The target is a barstar family protein from Actinomadura.

Target sequence: MTTPPHWLTLTSDPVRAAVDGHACRTRAAFFREAARALAFPDYFGHNWDAFLDCLRDLDRPALTVARADELLADEDPRHLAILLGILAEWEVPTTLAAAPERMPVLRTRLAAALP

Starting antibody Fv, numbered sequentially along each chain: VH: QVQLVQSGAEVKKPGSSVKVSCKASGGSIRVYLIGWVRQAPGQGLEWVGSVYAILGTTNYARKFQGRVTITADKSSNIAYMELTSLRFEDTAVYYCARFEESDDYPSPGDYSFYIDVWGQGTTVTVSS VL: QSALTQPPSASGSPGQSVTISCTGTYNDGSRFVSFSWYQQHAGKVPKLMIFEDSKRPSGVPDRFSGSKSGNTASLTVSGLQAEDEADYYCSSFDNINGVFVFGGGTKLTVL

Predicted complex (target, then binder):
Amino acid sequence: MTTPPHWLTLTSDPVRAAVDGHACRTRAAFFREAARALAFPDYFGHNWDAFLDCLRDLDRPALTVARADELLADEDPRHLAILLGILAEWEVPTTLAAAPERMPVLRTRLAAALP
Amino acid sequence: QVQLVQSGAEVKKPGSSVKVSCKASGGSIRVYLIGWVRQAPGQGLEWVGSVYAILGTTNYARKFQGRVTITADKSSNIAYMELTSLRFEDTAVYYCARFEESDDYPSPGDYSFYIDVWGQGTTVTVSS
Amino acid sequence: QSALTQPPSASGSPGQSVTISCTGTYNDGSRFVSFSWYQQHAGKVPKLMIFEDSKRPSGVPDRFSGSKSGNTASLTVSGLQAEDEADYYCSSFDNINGVFVFGGGTKLTVL
Repeated sequence: MTTPPHWLTLTSDPVRAAVDGHACRTRAAFFREAARALAFPDYFGHNWDAFLDCLRDLDRPALTVARADELLADEDPRHLAILLGILAEWEVPTTLAAAPERMPVLRTRLAAALP
Repeated sequence: QVQLVQSGAEVKKPGSSVKVSCKASGGSIRVYLIGWVRQAPGQGLEWVGSVYAILGTTNYARKFQGRVTITADKSSNIAYMELTSLRFEDTAVYYCARFEESDDYPSPGDYSFYIDVWGQGTTVTVSS
Repeated sequence: QSALTQPPSASGSPGQSVTISCTGTYNDGSRFVSFSWYQQHAGKVPKLMIFEDSKRPSGVPDRFSGSKSGNTASLTVSGLQAEDEADYYCSSFDNINGVFVFGGGTKLTVL
């Protein structure tokens, strides 16, 4: 992937991340961390359908992920594709950060997960 | 509460095409695998194929490859199955189904599905 | 020929228990990790009875139970009642080939 979509920013610069990809290697961990960072309501069901609903109800949500090369890395690759599909549908401003030496890994995963 | 409501019965001639619709109510299809299962008279259940609505990715049973197209319109909450070059043996009830992912696996990278919601079925009759 | 093999029929008297087997084959590299079971009365829509090998959806009586050992899933119906007479299908997702598979079905007769 040579040019990311306009809603997506890749960087190796330091960021103030809402979530840490190292802490979000699985769906369960991602849902827990995203709910905290985005202040989802207590009834959040910890699944993609619930995530989409809660995200849609937020006023201008944005997501910044540190160590994004590790985001959902213990899951089947389609789960990263589902996440990116949700973010793309509402053009949620998203920043994915990775160390320079990890950026090729991140770019490879994004190329497989983005349309 | 999620319900899948399918379009009405069709009578078609051999060589023609049919497109069956499946409207979901009480919930969105966006993040679900939506699939089609058919049953010929007196026969068992046979998976035709599926689409992941938000991804647009499809899988088809080998015997239908090249004749079936399964799509989802996320904005209208409707999935479709189109079957072309109809034959007499395509006479069947066609069910749409919402698949749910299993979450208890023995190994990393394993995954599975089951059907948690069925449509009422659409009878397609291929007759001269 | 399905990769999931079921007996074509099974029978029992009211109050008895019946077990229906579903065995996966390996001859095409299939990998089945989780099984589900569906009940279909004549002319009706199939209904989910068991998912994830042994779990019951809300509203399914506890006399329906499921298990798995190796590549064989089993559905047990205890305390048979007349309304249990139906066709029963096992199913699993083939993890290698990315396809959903049904067994050939078992007609359960209550004598």

All structures and binding outcomes here are computed predictions, untested by experiment.

## Step 1

Q: What follows from changing heavy-chain tyrosine 52 to tryptophan, in CDR-H2?

A: The edit is expected to reduce affinity sharply, so the starting design remains the baseline. Tyr52 hydrogen-bonds to target Arg78 and lies against Arg78 and Ile82. With tryptophan, no reliable complex is predicted, perhaps because the double ring is too bulky.

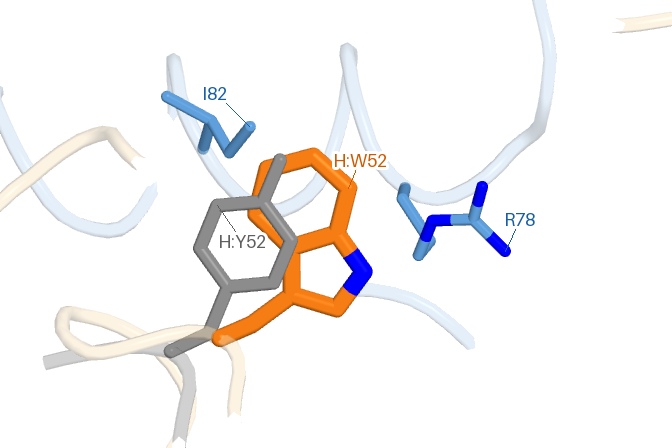
Heavy-chain tyrosine 52 to tryptophan near target Arg78 and Ile82, with the old side chain gray, the new one orange and target residues blue. The close-ups each come from a single predicted structure, whose polar contacts are dashed; the discussion ignores those that don't recur across predictions.

## Step 2

Q: How do heavy-chain valine 31 to serine, isoleucine 54 to proline, tyrosine 111 to glutamate and phenylalanine 113 to asparagine fare together?

A: Expected affinity falls steeply, and the baseline stays. Val31 normally meets target Trp48, Asp49 and Ile86, Ile54 covers target Gly85 and Ile86, and both CDR-H3 rings rest on target Arg78. The variant cannot be placed reliably, plausibly because it gives up so much nonpolar surface.

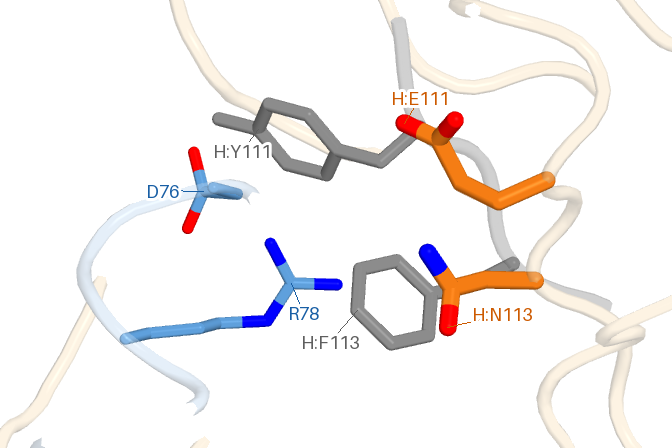
Heavy-chain tyrosine 111 to glutamate and phenylalanine 113 to asparagine, overlaid on the baseline pose near target Asp76 and Arg78.

## Step 3

Q: What about heavy-chain valine 31 to isoleucine, tyrosine 32 to phenylalanine and tyrosine 52 to valine?

A: They are expected to reduce affinity greatly and are dropped. The edits enlarge the side chain facing target Trp48 and remove the tyrosines that hydrogen-bond to target Asp49 and Arg78. No dependable bound structure emerges, and no single edit can be blamed.

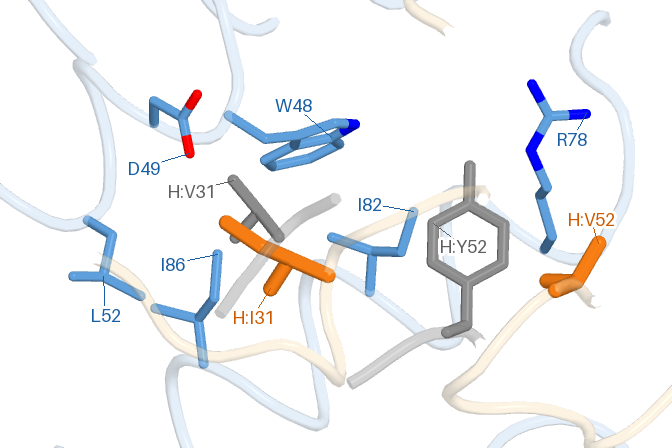
Heavy-chain valine 31 to isoleucine and tyrosine 52 to valine near target Trp48, Asp49, Arg78 and Ile82.

## Step 4

Q: What happens with heavy-chain serine 28 to asparagine, isoleucine 54 to lysine, tyrosine 111 to tryptophan and phenylalanine 113 to tryptophan?

A: A large reduction in affinity is expected, so the baseline holds. Ser28 only grazes target Asp49, whereas Ile54 sits on target Gly85 and Ile86. Lysine's charge may suit that nonpolar patch poorly, and two tryptophans may crowd target Arg78, but the variant's placement is too uncertain to tell.

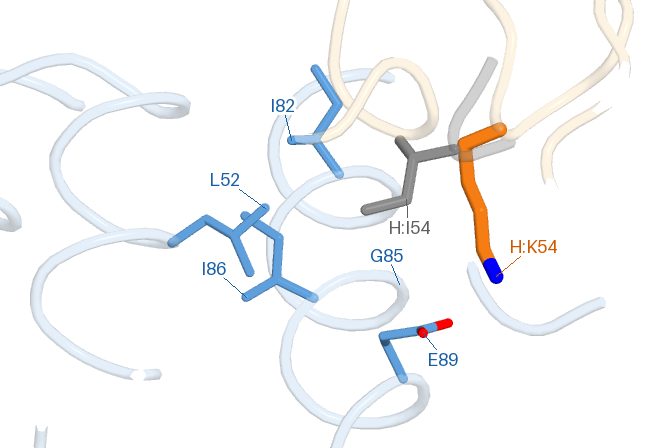
Heavy-chain isoleucine 54 to lysine near target Ile82, Gly85, Ile86 and Glu89.

## Step 5

Q: What does heavy-chain tyrosine 52 to aspartate do alone?

A: It is expected to reduce affinity severely and is discarded. Aspartate could in principle pair with target Arg78, yet no convincing complex forms. A short, charged group probably cannot replace the ring against target Ile82.

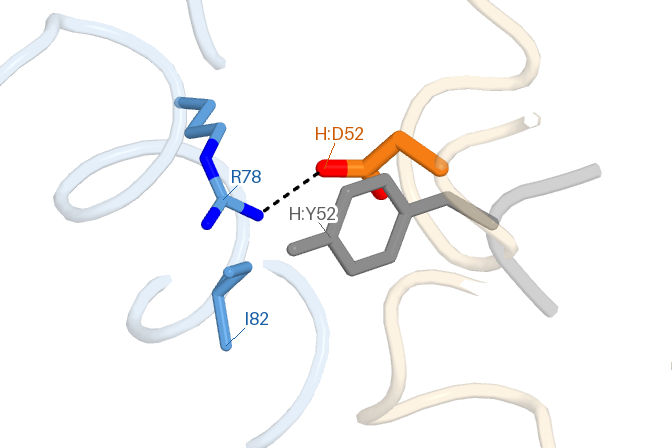
Heavy-chain tyrosine 52 to aspartate beside target Arg78 and Ile82.

## Step 6

Q: What results from heavy-chain arginine 30 to serine, isoleucine 54 to leucine, glutamate 100 to glycine and phenylalanine 113 to tyrosine?

A: The set is expected to reduce affinity and is not kept. Ser30 loses the salt bridge to target Glu89 and hardly reaches target Leu52. Leu54 keeps the old contacts and adds target Ile82, while position 100 has no lasting contact either way. Tyr113 gains a hydrogen bond to target Arg78, but heavy-chain Tyr52 loses its hold on that residue. The missing salt bridge is one plausible cause.

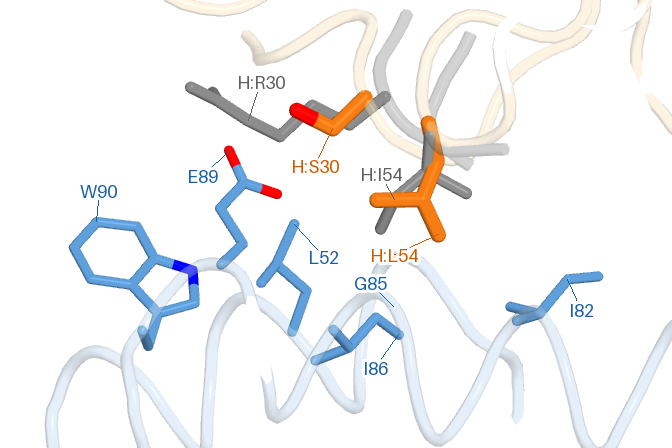
Heavy-chain isoleucine 54 to leucine and arginine 30 to serine near target Leu52, Ile82, Ile86 and Glu89.

## Step 7

Q: How does the design respond to heavy-chain valine 31 to proline, tyrosine 52 to arginine and isoleucine 54 to leucine?

A: Predicted affinity drops far below the baseline, which stands. No trustworthy pose remains to inspect. Proline may distort CDR-H1 beside target Trp48, and the new arginine may repel target Arg78.

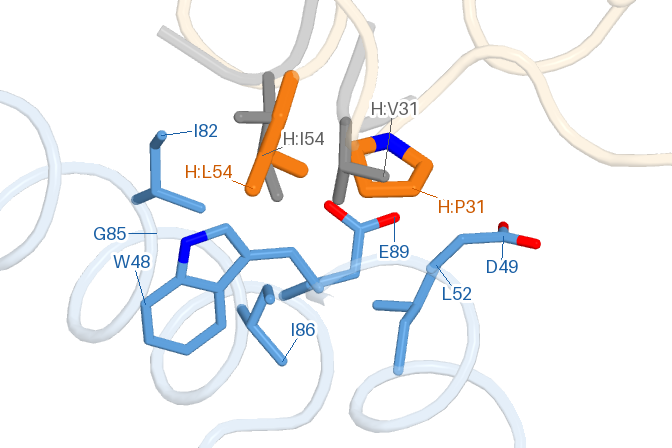
Heavy-chain isoleucine 54 to leucine and valine 31 to proline near target Trp48, Asp49, Gly85 and Ile86.

## Step 8

Q: What comes of heavy-chain arginine 30 to lysine and proline 106 to serine, with light-chain asparagine 95 to serine and isoleucine 96 to threonine?

A: Together they are expected to enhance affinity, and all four enter the baseline. Lys30, still long and positive, preserves the contact with target Leu52 and the salt bridge to Glu89. The other three positions make no steady contact before or after, and heavy-chain Tyr52 loses its hydrogen bond to target Arg78. The contacts do not explain the gain.

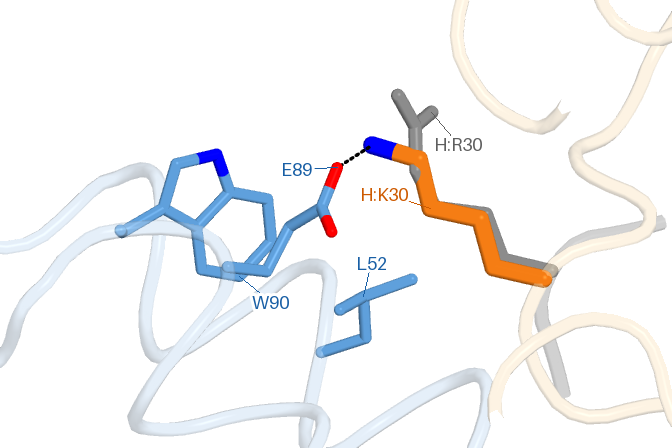
Heavy-chain arginine 30 to lysine near target Leu52, Glu89 and Trp90.

## Step 9

Q: What is the effect of heavy-chain valine 31 to aspartate, in CDR-H1?

A: This edit is expected to reduce affinity drastically, so valine stays. Val31 nestles against target Trp48, Asp49 and Ile86, while the variant has no reliable placement. A carboxylate between nonpolar groups and another acid is probably costly.

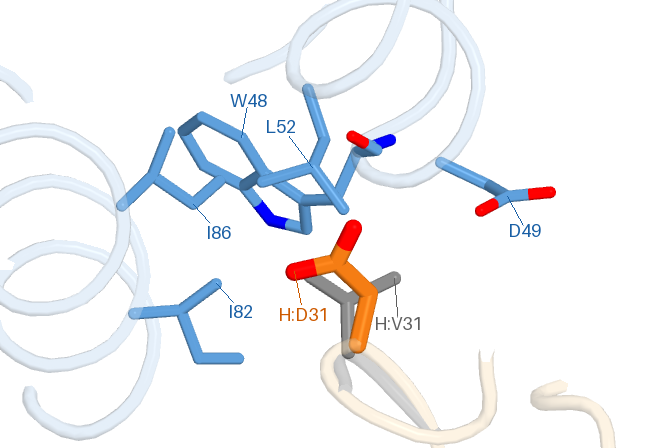
Heavy-chain valine 31 to aspartate, overlaid on the baseline pose near target Trp48, Asp49 and Ile86.

## Step 10

Q: How do heavy-chain lysine 30 to asparagine, glutamate 101 to aspartate and tyrosine 105 to arginine fare?

A: Much weaker binding is predicted, and none is retained. In the baseline, Lys30 pairs with target Glu89, and Glu101 forms salt bridges with target Arg27 and Arg78 plus a hydrogen bond to His79. Tyr105 has no stable contact. The variant's pose is uncertain, but asparagine lacks lysine's charge and aspartate may fall short of glutamate's partners.

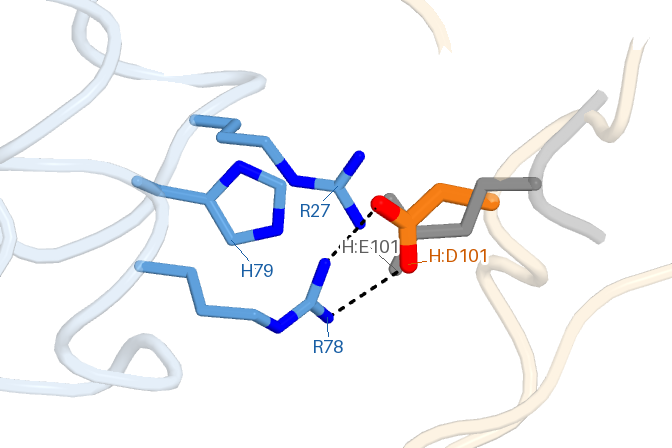
Heavy-chain glutamate 101 to aspartate near target Arg27, Arg78 and His79.

## Step 11

Q: What does light-chain phenylalanine 100 to leucine do, in CDR-L3?

A: Expected affinity is essentially unchanged, and the baseline keeps phenylalanine. Neither side chain engages the target consistently.

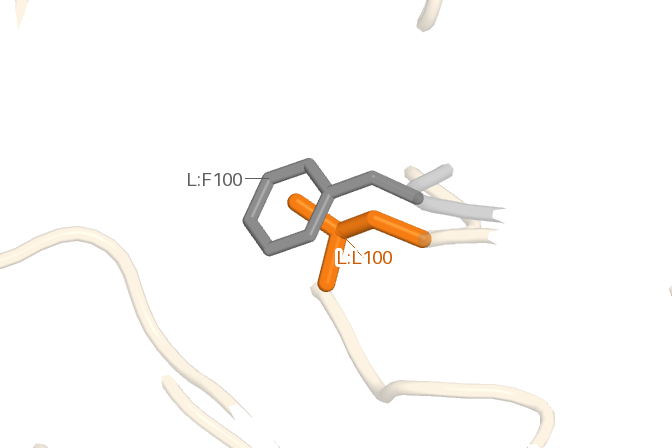
Light-chain phenylalanine 100 to leucine, with no target residue close enough to draw.

## Step 12

Q: What happens with heavy-chain phenylalanine 113 to tyrosine by itself?

A: The edit is expected to enhance affinity and joins the baseline. Both rings only brush target Arg78 here, while heavy-chain Tyr52 loses contact with target Arg78 and heavy-chain Ile54 with target Ile82. The added hydroxyl may suit the arginine's polar surroundings, though these contacts do not establish that. The other edits in step 6 may have masked this benefit.

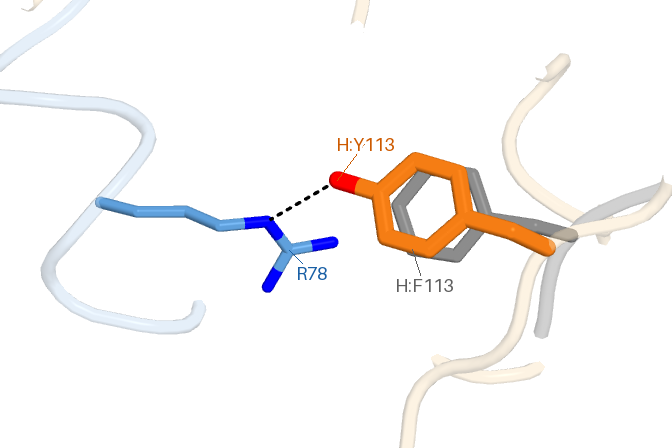
Heavy-chain phenylalanine 113 to tyrosine beside target Arg78.

## Step 13

Q: What about heavy-chain tyrosine 32 to histidine, tyrosine 52 to phenylalanine and leucine 55 to isoleucine?

A: Predicted affinity stays about level, so the set is not adopted. His32 makes less contact with target Asp49. Phe52 still meets target Ile82, Ile55 still covers target Ala81 and Ile82, and heavy-chain Ile54 regains target Ile82. Small gains and losses may cancel.

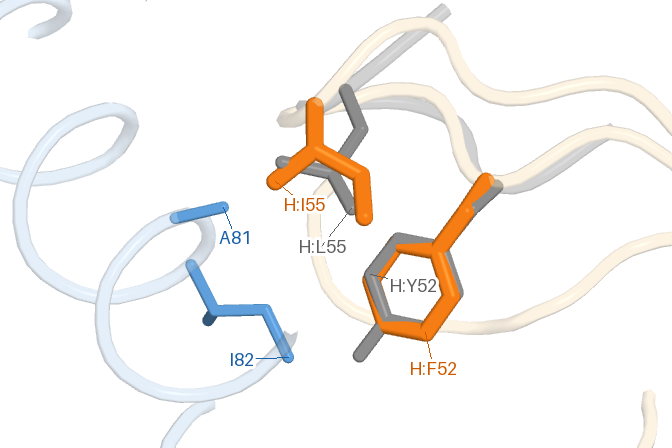
Heavy-chain leucine 55 to isoleucine and tyrosine 52 to phenylalanine near target Ala81 and Ile82.

## Step 14

Q: What follows from heavy-chain aspartate 103 to glutamate, in CDR-H3?

A: No appreciable change in affinity is expected, and aspartate remains. The charge is conserved, and neither residue makes a persistent target contact.

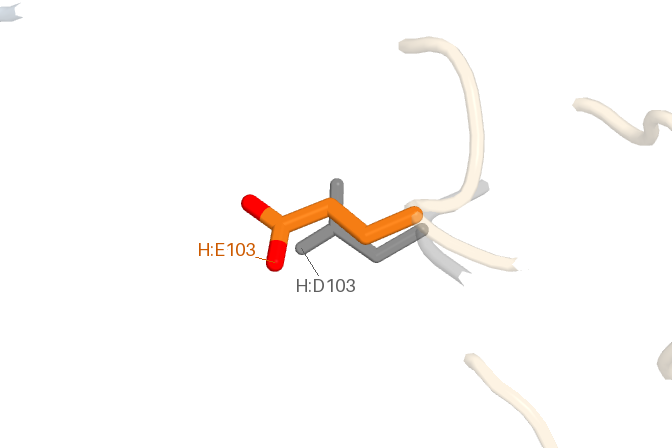
Heavy-chain aspartate 103 to glutamate, with no target residue near enough to show.

## Step 15

Q: How do heavy-chain tyrosine 52 to phenylalanine and aspartate 110 to histidine fare with light-chain serine 30 to glycine?

A: The combination is expected to enhance affinity and becomes the baseline. Phe52 keeps the contact with target Ile82, and the other two positions still lack steady contacts. Elsewhere, heavy-chain Ser106 gains a hydrogen bond to target Arg27, and heavy-chain Pro108 settles against target Asp74 and Glu75. This suggests a shift in CDR-H3, though no edit can be credited alone.

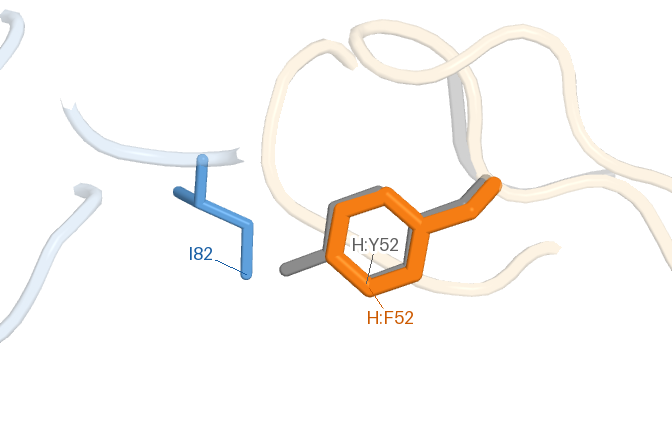
Heavy-chain tyrosine 52 to phenylalanine beside target Ile82.

## The final design

The best design carries the edits from steps 8, 12 and 15. Its interface is confidently modelled, and its predicted affinity is far above the start.

Final sequence: VH: QVQLVQSGAEVKKPGSSVKVSCKASGGSIKVYLIGWVRQAPGQGLEWVGSVFAILGTTNYARKFQGRVTITADKSSNIAYMELTSLRFEDTAVYYCARFEESDDYSSPGHYSYYIDVWGQGTTVTVSS VL: QSALTQPPSASGSPGQSVTISCTGTYNDGGRFVSFSWYQQHAGKVPKLMIFEDSKRPSGVPDRFSGSKSGNTASLTVSGLQAEDEADYYCSSFDSTNGVFVFGGGTKLTVL

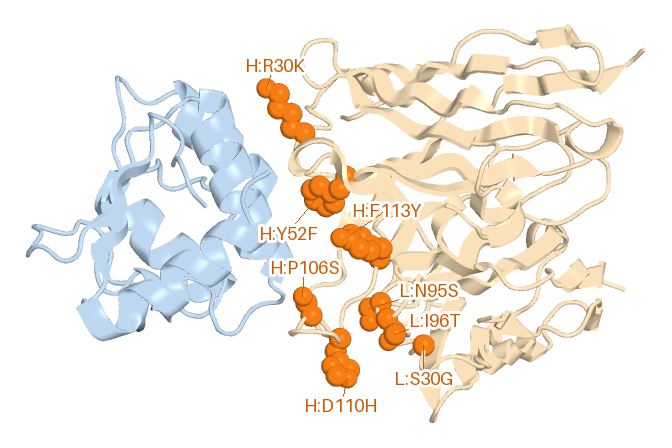
The whole final complex, with the target pale blue, the binder pale orange and side chains that differ from the start as orange spheres.

## What this target wants

The predictions favor a heavy-chain interface with a nonpolar core. Val31 meets target Trp48 and Ile86, while Phe52, Ile54 and Leu55 cover the target helix from Ala81 to Ile86. Position 52 appears to need a single aromatic ring, with the hydroxyl optional.

Polar heavy-chain residues surround that core. A long, positive side chain at 30 joins framework Lys74 in pairing with target Glu89, and Tyr32 hydrogen-bonds to target Asp49. Glu101 bridges target Arg27 and Arg78, with Tyr111 resting on Arg78 and Tyr113 hydrogen-bonding to it in the final model. Ser106 also reaches target Arg27, and Pro108 and the Gly109 backbone engage the target loop at residues 74 to 76.

The clearest things to avoid are aspartate at heavy-chain 31 and aspartate or tryptophan at 52. The predictions also caution against removing the charge at 30, placing proline or lysine at 54 and shortening Glu101, though those edits appear only in combinations.